How does a small protein get a grip on a surface that is largely greasy but studded with charges? That was the problem posed by this site on a class I SAM-dependent methyltransferase from Acidobacteriaceae, where a hydrophobic helix lay beside a loop carrying both oily and polar side chains. The structures and binding outcomes described here are all predictions, with no laboratory measurement behind them.

The target sequence, possibly one domain of a larger protein: MKIEEQLGISYEYTAANHEVSHSYLKPVVDQFLEEVPPHSVILDMGCGNGSFLSLYRHRDWLLHGTDFSTTGIELAKGNYPDINFILGDSQTSAEDLTNQIGPVDVVISTEVIEHLYNPKAFLRTAYSVLKPGGMLVITTPYHGYLKNLALAVTGSMDKHFTVLWDHGHIKFWSAKTLSKAIEEAGFRDIRFKGAGRLPYMWKSMALACRKPL

The starting design, a 66-residue minibinder with three helices: QVHFTEEEIERNMAYLADQLIEVVAEARAAGDYDITADEALDRLKERAIRNGFTREEFDELYRISQ

Here is the predicted structure of the unmutated complex.
């Protein structure tokens, strides 16, 4: 399966859903990013219309975004001309991306991996573009045992599994399964935080991890 | 740094699963037929904390997969 089929399919709808989640994602991502020094190079993989990445425009960082959605990238460039946005496809490999922007200090990916047919290829790209010692911060909806039971008991499964949404969620990650995929890609030092409004339960999980030196 | 033994996980998960089912049943009995999964989980956490779990204990049990 080609990488653009994993990364580029109709993020127009995904990007709209991202904005609803920003209020509970940003505080958790900020906690992981506290250790990131000024002048660091940040890549948002699956940036959609750029709205999440734009929340960091005030930081002394060099911001890049990439997405396979032509519509998303066009909106991102129009809305945030000070950020470098790159349309990605199967021909825009990790090597091509590194050639354009150099290796990066941090990869952020928020609410992307649940949409992918080949999440392992996505994680390999993230690994390849990171410097040794670089950090991946990744978020996705949380699907542990009690969450799945709540979906069943409330009769919410049909609506939640997005089967009528052509580009909806097709992977339902737990902390265990996402950690395993991240480790298999070569990352180490996994840290976990739940992402949701206090005092409410997590809607998403956020993991931070490191590429070895 | 919350740690549960396997036996504690089994016991606490069975308890929380039963309470979650009860939370939804109570809401429906009170006329809330549209209670969402997120609302049910929020009420479960609130109940668990009232019943003696710390926030850290509940969050760790919630994090644990099947």
């Amino acid at each position: 399966m080609k990488i653009e089929e994993q990364l580029g399919i109709s993020y127009e709808y995904t990007a709209a859903n991202h904005e609803v989640s920003h209020s509970y994602l940003k505080p958790v991502v900020d906690q992981f990013l506290e250790e990131v020094p000024p002048h660091s190079v940040i890549l948002d993989m699956g940036c959609g219309n750029g709205s999440f990445l734009s929340l960091y425009r005030h930081r002394d960082w060099l911001l890049h975004g990439t997405d396979f959605s032509t519509t998303g990238i066009e909106l991102a460039k129009g809305n945030y001309p000070d950020i470098n946005f790159i349309l990605g496809d199967s021909q825009t490999s990790a090597e091509d991306l590194t050639n354009q922007i150099g290796p990066v200090d941090v990869v952020i990916s928020t609410e992307v991996i649940e949409h992918l047919y080949n999440p392992k290829a996505f994680l390999r790209t993230a690994y390849s573009v990171l410097k040794p010692g670089g950090m991946l911060v990744i978020t996705t909806p949380y699907h542990g045992y009690l969450k799945n039971l709540a979906l069943a008991v409330t009769g919410s499964m049909d609506k939640h599994f997005t089967v009528l949404w052509d580009h909806g969620h097709i992977k339902f990650w737990s902390a265990k399964t996402l950690s395993k995929a991240i480790e298999e890609a070569g990352f180490r030092d996994i840290r976990f935080k739940g992402a949701g409004r206090l005092p409410y339960m997590w809607k998403s999980m956020a993991l931070a991890c490191r590429k070895p030196l | 740094q919350v740690h549960f033994t396997e036996e504690e996980i089994e016991r606490n998960m069975a308890y929380l699963a039963d309470q979650l089912i009860e939370v939804v049943a109570e809401a429906r009995a009170a006329g809330d037929y549209d209670i969402t999964a997120d609302e049910a989980l929020d009420r479960l956490k609130e109940r668990a904390i009232r019943n003696g779990f710390t926030r850290e204990e509940f969050d760790e049990l919630y994090r644990i997969s099947q």

Residues numbered above 100 belong to the target, and the rest to the binder. At the start, the binder's first helix laid M13, L16, L20 and V24 along the target helix, from L146 to T154. Its second and third helices reached the target loop around M201 and W202. A script chose the substitutions, and each mutant was built from and compared with the best design so far, the incumbent.

The first mutant, R to K at position 28, was predicted to bind the target about as well as the incumbent. R28, on the first helix, had hydrogen bonded to the backbone of the target's V153 and T154, whereas lysine only grazed V153. Those bonds were apparently dispensable when a long, positive side chain remained. The starting design stayed in place.

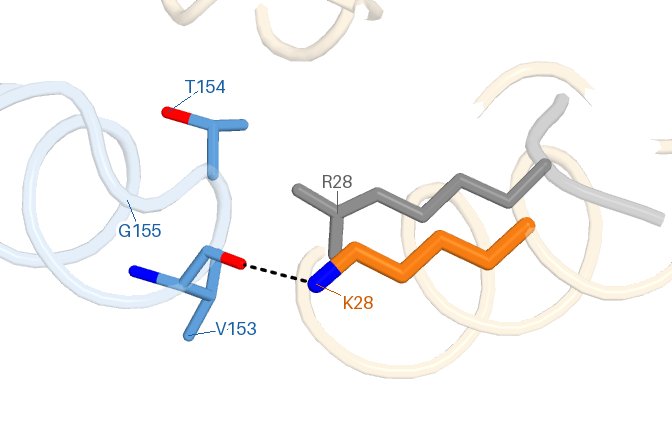
R to K at position 28 beside the target's V153, T154 and G155, with the old side chain gray, the new one orange and target residues blue. The close-ups each come from a single predicted structure, whose polar contacts are dashed; some don't hold up in repeat predictions, and the text doesn't count them.

Together, T to L at position 36 and D to E at position 42 decreased the predicted affinity. Loop position 36 had little contact with the target's T154 either way. On the second helix, D42 had rested against Y200 and hydrogen bonded to the M201 backbone; the longer glutamate touched both but lost the bond. That loss may have mattered, though the two substitutions could not be separated.

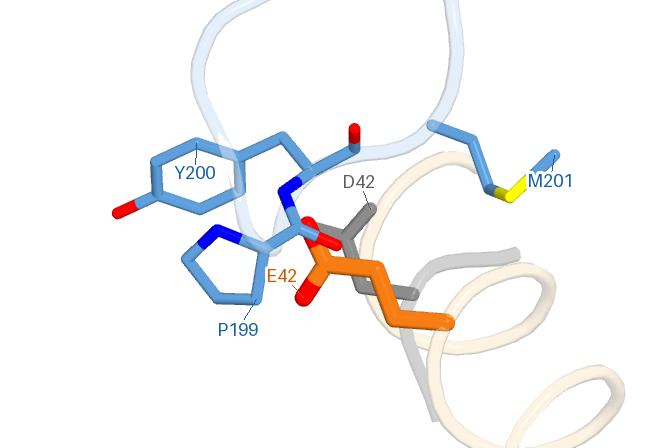
D to E at position 42, with the target's P199, Y200 and M201.

After L to D at position 16, the computed affinity was far lower. L16 had sat against the target's L146, and with aspartate the binder could not be placed reliably. Burying a carboxylate against a leucine means stripping off its water with nothing in return, a likely cause.

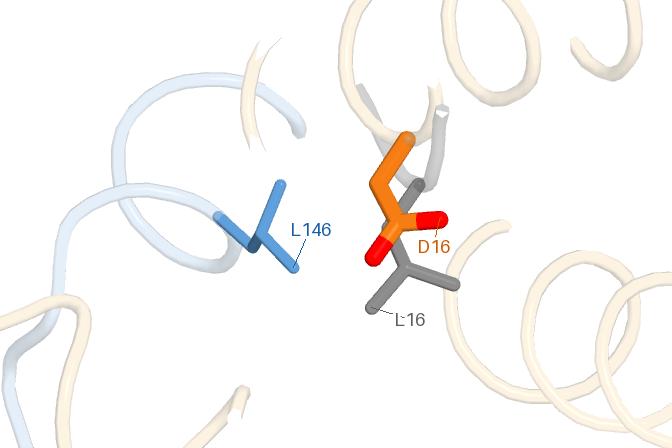
L to D at position 16, with the target's L146.

A mutant combining R to Q at position 28 with Y to F at position 62 was expected to bind much less avidly than the incumbent. Y62, on the third helix, had nestled among the target's Y142, L146, K147, M201 and W202. The mutant gave up that tyrosine's hydroxyl along with the charge at position 28, and no dependable complex emerged to show which mattered.

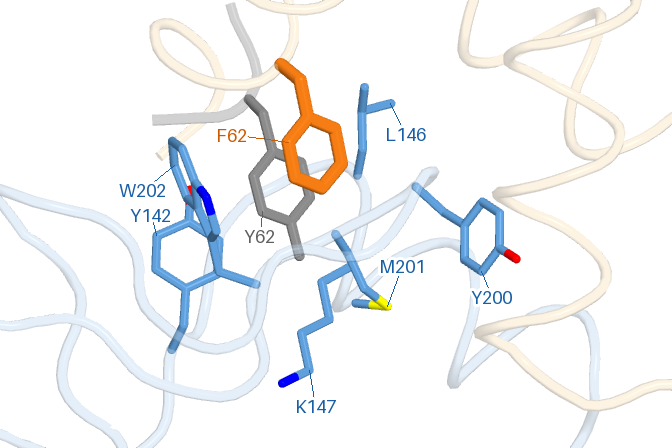
Y to F at position 62, with the target's Y142, L146, K147, Y200, M201 and W202.

On its own, R to N at position 28 sharply decreased the predicted affinity and left the binding mode uncertain. Asparagine can donate hydrogen bonds, but it is neutral and probably too short to reach the target backbone as arginine had.

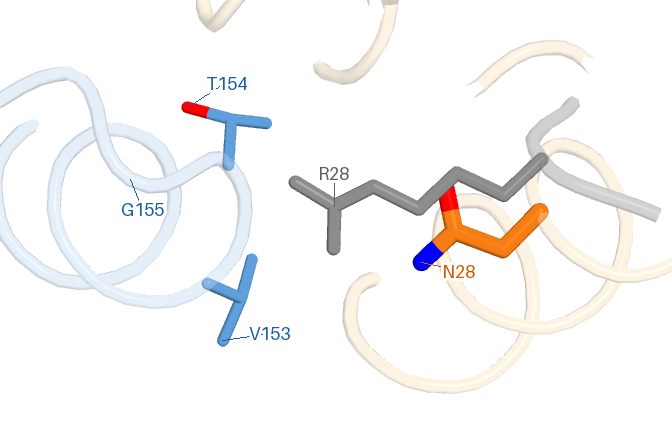
R to N at position 28, with the target's V153, T154 and G155.

With R to M at position 28, the modelled affinity was also far lower, again without a trustworthy pose. Methionine offers length but no charge. Since only lysine had been tolerated, the likely requirement was a positive group near the end of the target helix, where exposed backbone carbonyls welcome one.

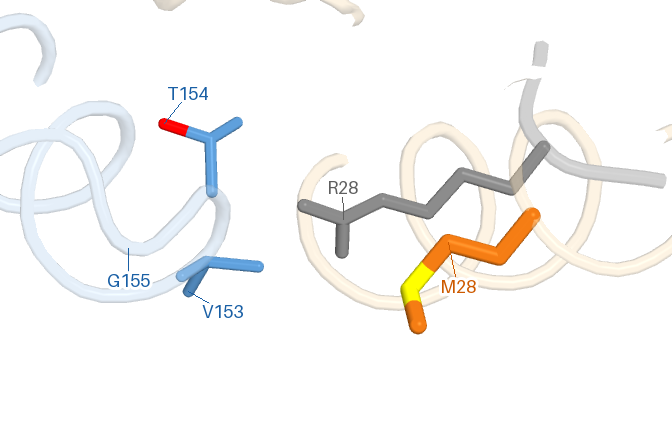
R to M at position 28, with the target's V153, T154 and G155.

The mutant with L to E at position 20 was predicted to bind far less avidly. L20 had covered the target's L149 and A150, and the glutamate version found no convincing fit. As at position 16, a charge probably could not settle on this nonpolar face.

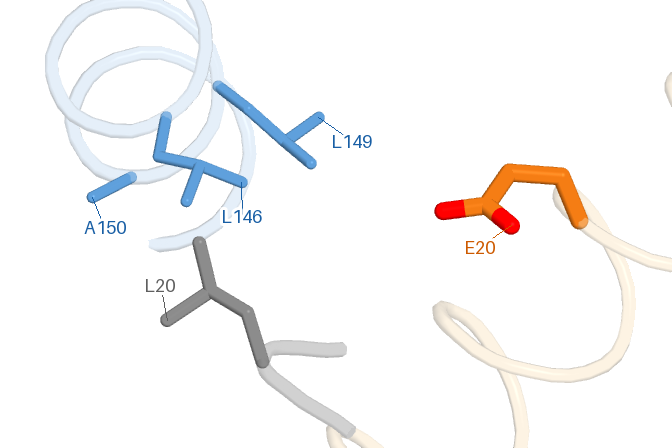
L to E at position 20, laid onto the earlier design's pose, with the target's L146, L149 and A150.

Pairing L to E at position 20 with D to E at position 42 greatly decreased the computed affinity, and the complex was again ill-defined. The substitution at 20 had done as much alone, so this said little about position 42. The starting design remained the incumbent.

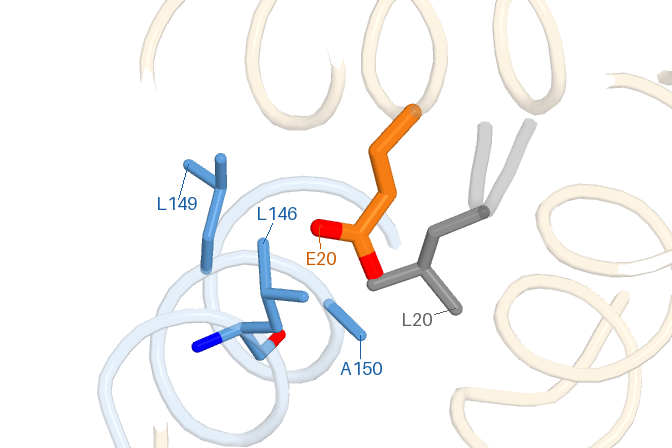
L to E at position 20 in the double mutant, with the target's L146, L149 and A150.

After K to E at position 45, the predicted affinity was higher. K45, on the second helix, had leaned on the target's M201. The glutamate instead lay against R197 and L198 and hydrogen bonded to the L198 backbone, and the whole binder shifted. D42 left Y200 and M201 for a salt bridge with R197, while M13 picked up Y200 and A37 gained a backbone bond to S156. Reversing the charge plausibly made this helix a better partner for the target's arginine. This mutant became the incumbent.

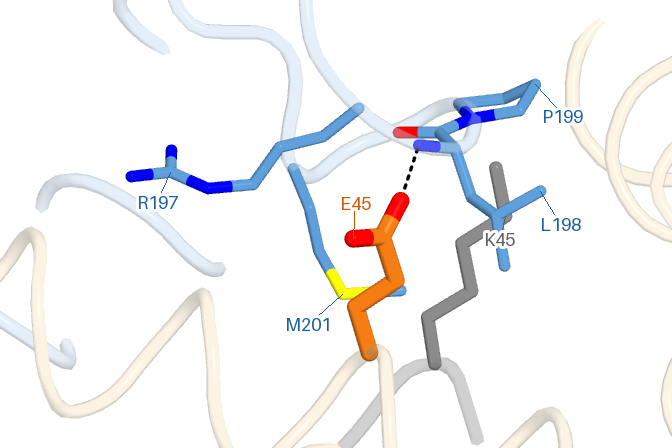
K to E at position 45, with the target's R197, L198, P199 and M201.

The mutant with L to F at position 20 was expected to bind much less avidly than the new incumbent. Leucine had fitted against the target's L149 and A150, but phenylalanine yielded no reliable placement. The ring is hydrophobic too, so its bulk or shape was the likelier problem.

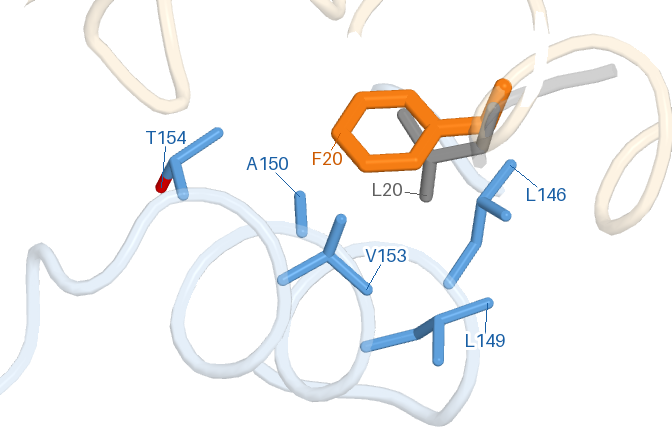
L to F at position 20, with the target's L146, L149, A150, V153 and T154.

Changing D to S at position 42 decreased the modelled affinity. The aspartate's salt bridge to the target's R197 disappeared, and serine only skimmed P199 and Y200. The pose moved: E45 took over the salt bridge, but the binder's R55 ended up near the like-charged R197, and the M13 and A37 contacts just gained were lost. An acid here seemed to help hold the arrangement together.

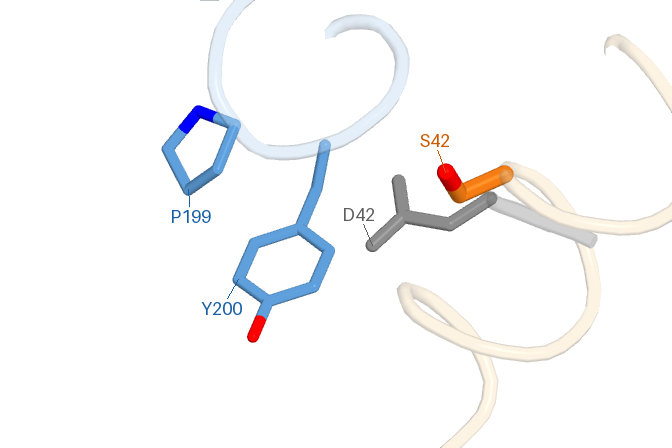
D to S at position 42, with the old binder laid onto the new pose, beside the target's P199 and Y200.

After F to G at position 58, the computed affinity was higher. F58, on the third helix, had pressed against the target's L198, P199 and M201, while glycine made only glancing contact with P199 and Y200. The binder's F53 now reached L198 and M201, although R28 lost its bond to T154. Glycine is usually costly in a helix, but removing the ring may have made room for the target loop. The substitution was carried forward alongside E45.

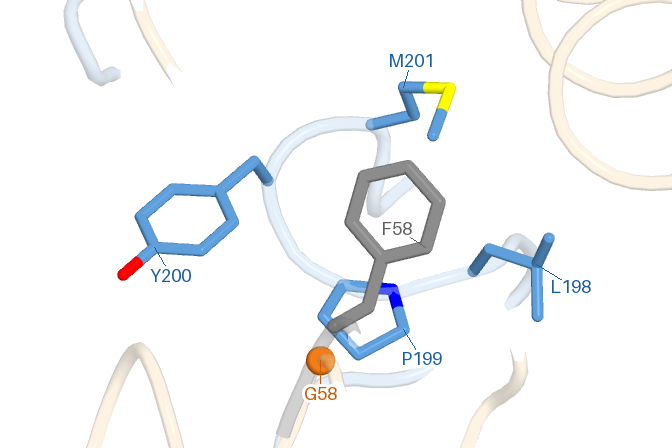
F to G at position 58, with the target's L198, P199, Y200 and M201.

The mutant with V to M at position 24 was predicted to bind less avidly than the incumbent. Both side chains lay against the target's V153 and T154, so the contacts did not explain the difference.

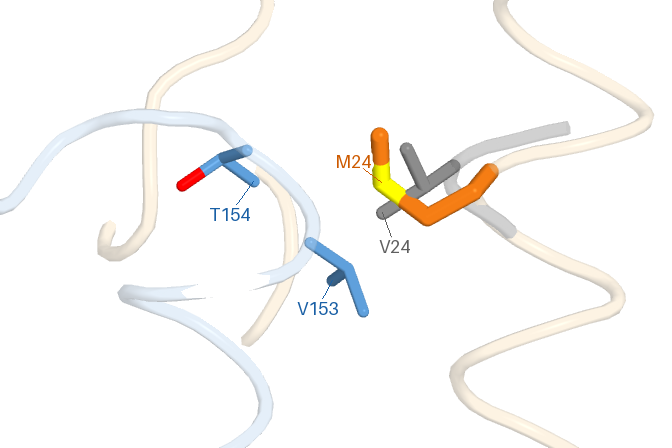
V to M at position 24, with the target's V153 and T154.

Combining D to G at position 38 with E to Y at position 45 steeply decreased the expected affinity. D38 had held the target's R197 through a salt bridge and a backbone hydrogen bond, and glycine scarcely reached it. Tyrosine touched L198 and M201 but lacked the glutamate's bond to the L198 backbone, and R55 lost its bond to the R197 backbone too. Removing both acids probably dismantled the network around the arginine, though their separate shares were unknown.

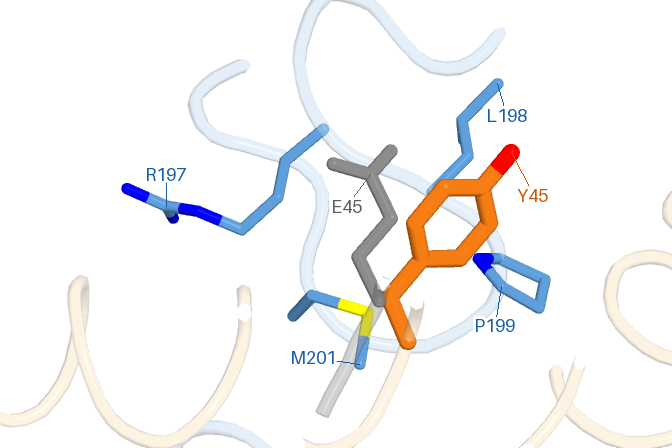
E to Y at position 45, with the target's R197, L198, P199 and M201.

After L to F at position 20 and R to L at position 55, the predicted affinity was lower. This time the phenylalanine could be placed, but it lay over the target's A150, V153 and T154, abandoning leucine's contacts with L146 and L149. On the third helix, L55 met P199 and Y200 in place of the arginine's bond to the R197 backbone. Either substitution could have contributed.

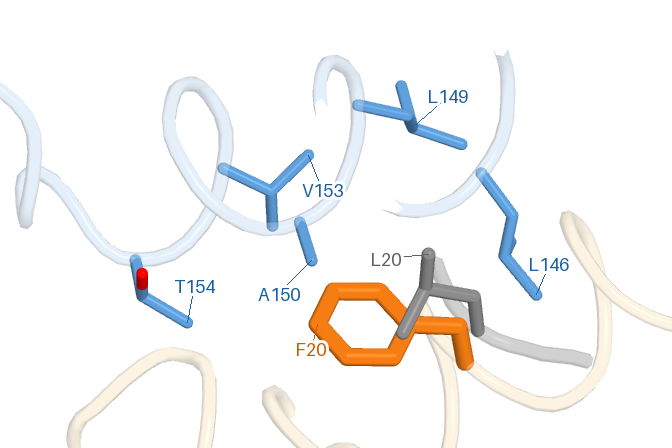
L to F at position 20 in the double mutant, with the target's L146, L149, A150, V153 and T154.

Tried alone, D to E at position 42 was likely, by the modelling, to bind about as well as the incumbent. The salt bridge to the target's R197 faded to a slight touch, and D38 lost its backbone bond to that residue. Given the serine result, keeping negative charge nearby may have mattered more than exact geometry. The incumbent kept its aspartate.

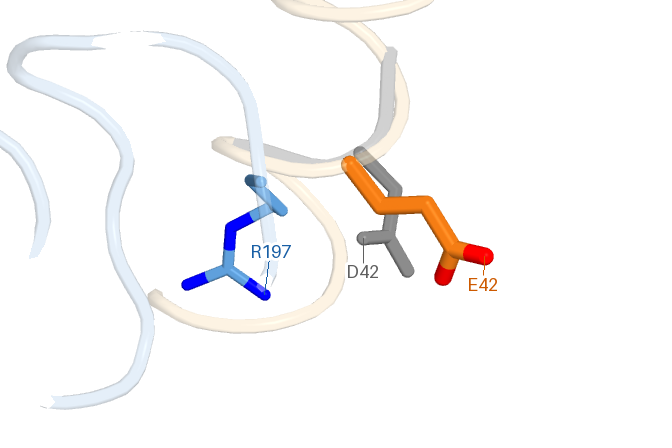
D to E at position 42, with the target's R197.

Together, I to L at position 49 and S to E at position 65 increased the predicted affinity. Position 49 stayed against the target's L198. Near the binder's C-terminus, S65 had hydrogen bonded to Y200, whereas the longer glutamate bonded to Y142 and rested against it. Y200 gained the binder's I9 and N12 as neighbours, the latter with a hydrogen bond, while F53 left L198 and M201. Better engagement of these tyrosines may explain the gain, but neither substitution was tested alone. Both entered the incumbent.

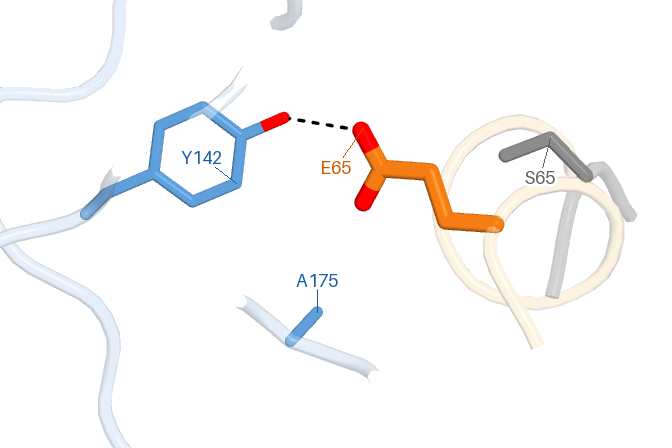
S to E at position 65, with the old binder laid onto the new pose, beside the target's Y142 and A175.

After R to Q at position 55, the computed affinity was lower. Arginine had hydrogen bonded to the backbone of the target's R197, while glutamine only brushed R197, L198, P199 and W202. The shorter, neutral side chain seemingly could not supply that bond, and the incumbent stood.

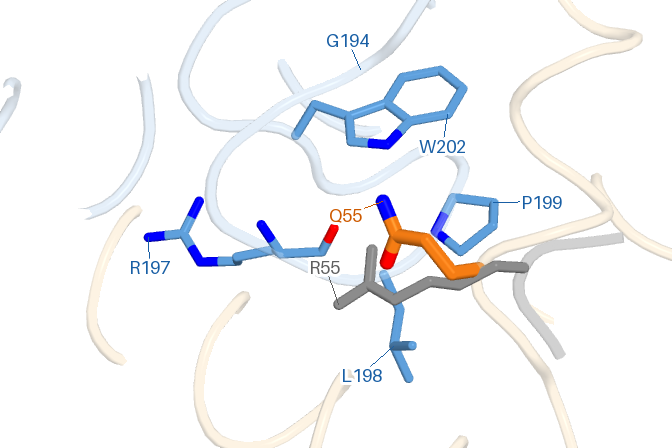
R to Q at position 55, with the target's G194, R197, L198, P199 and W202.

The best design overall therefore carried K to E at position 45, I to L at position 49, F to G at position 58 and S to E at position 65. It had a confidently modelled interface and was predicted to bind far better than the starting design.

Its sequence: QVHFTEEEIERNMAYLADQLIEVVAEARAAGDYDITADEALDRLEERALRNGFTREEGDELYRIEQ

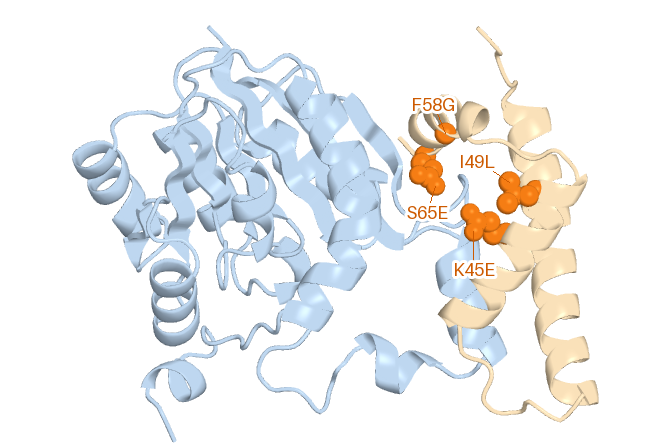
The whole final complex, with the target pale blue, the binder pale orange and the side chains that differ from the start as orange spheres.

Along the target helix from L146 to T154, the predictions favored aliphatic side chains on the binder: leucine at 16 and 20 and valine at 24, followed by arginine or lysine at 28. Acids at 16 or 20, phenylalanine at 20, methionine at 24 and neutral residues at 28 were the things to avoid.

At the target loop, they favored acids at binder positions 38, 42 and 45 around R197, although 38 was never changed alone, and an arginine at 55 to reach the loop's backbone. Lysine at 45, serine at 42 and glutamine at 55 all fared worse. Glycine was preferred to a bulky ring at 58, and leucine at 49 with glutamate at 65 was favored as a pair, facing the target's L198 and Y142 respectively.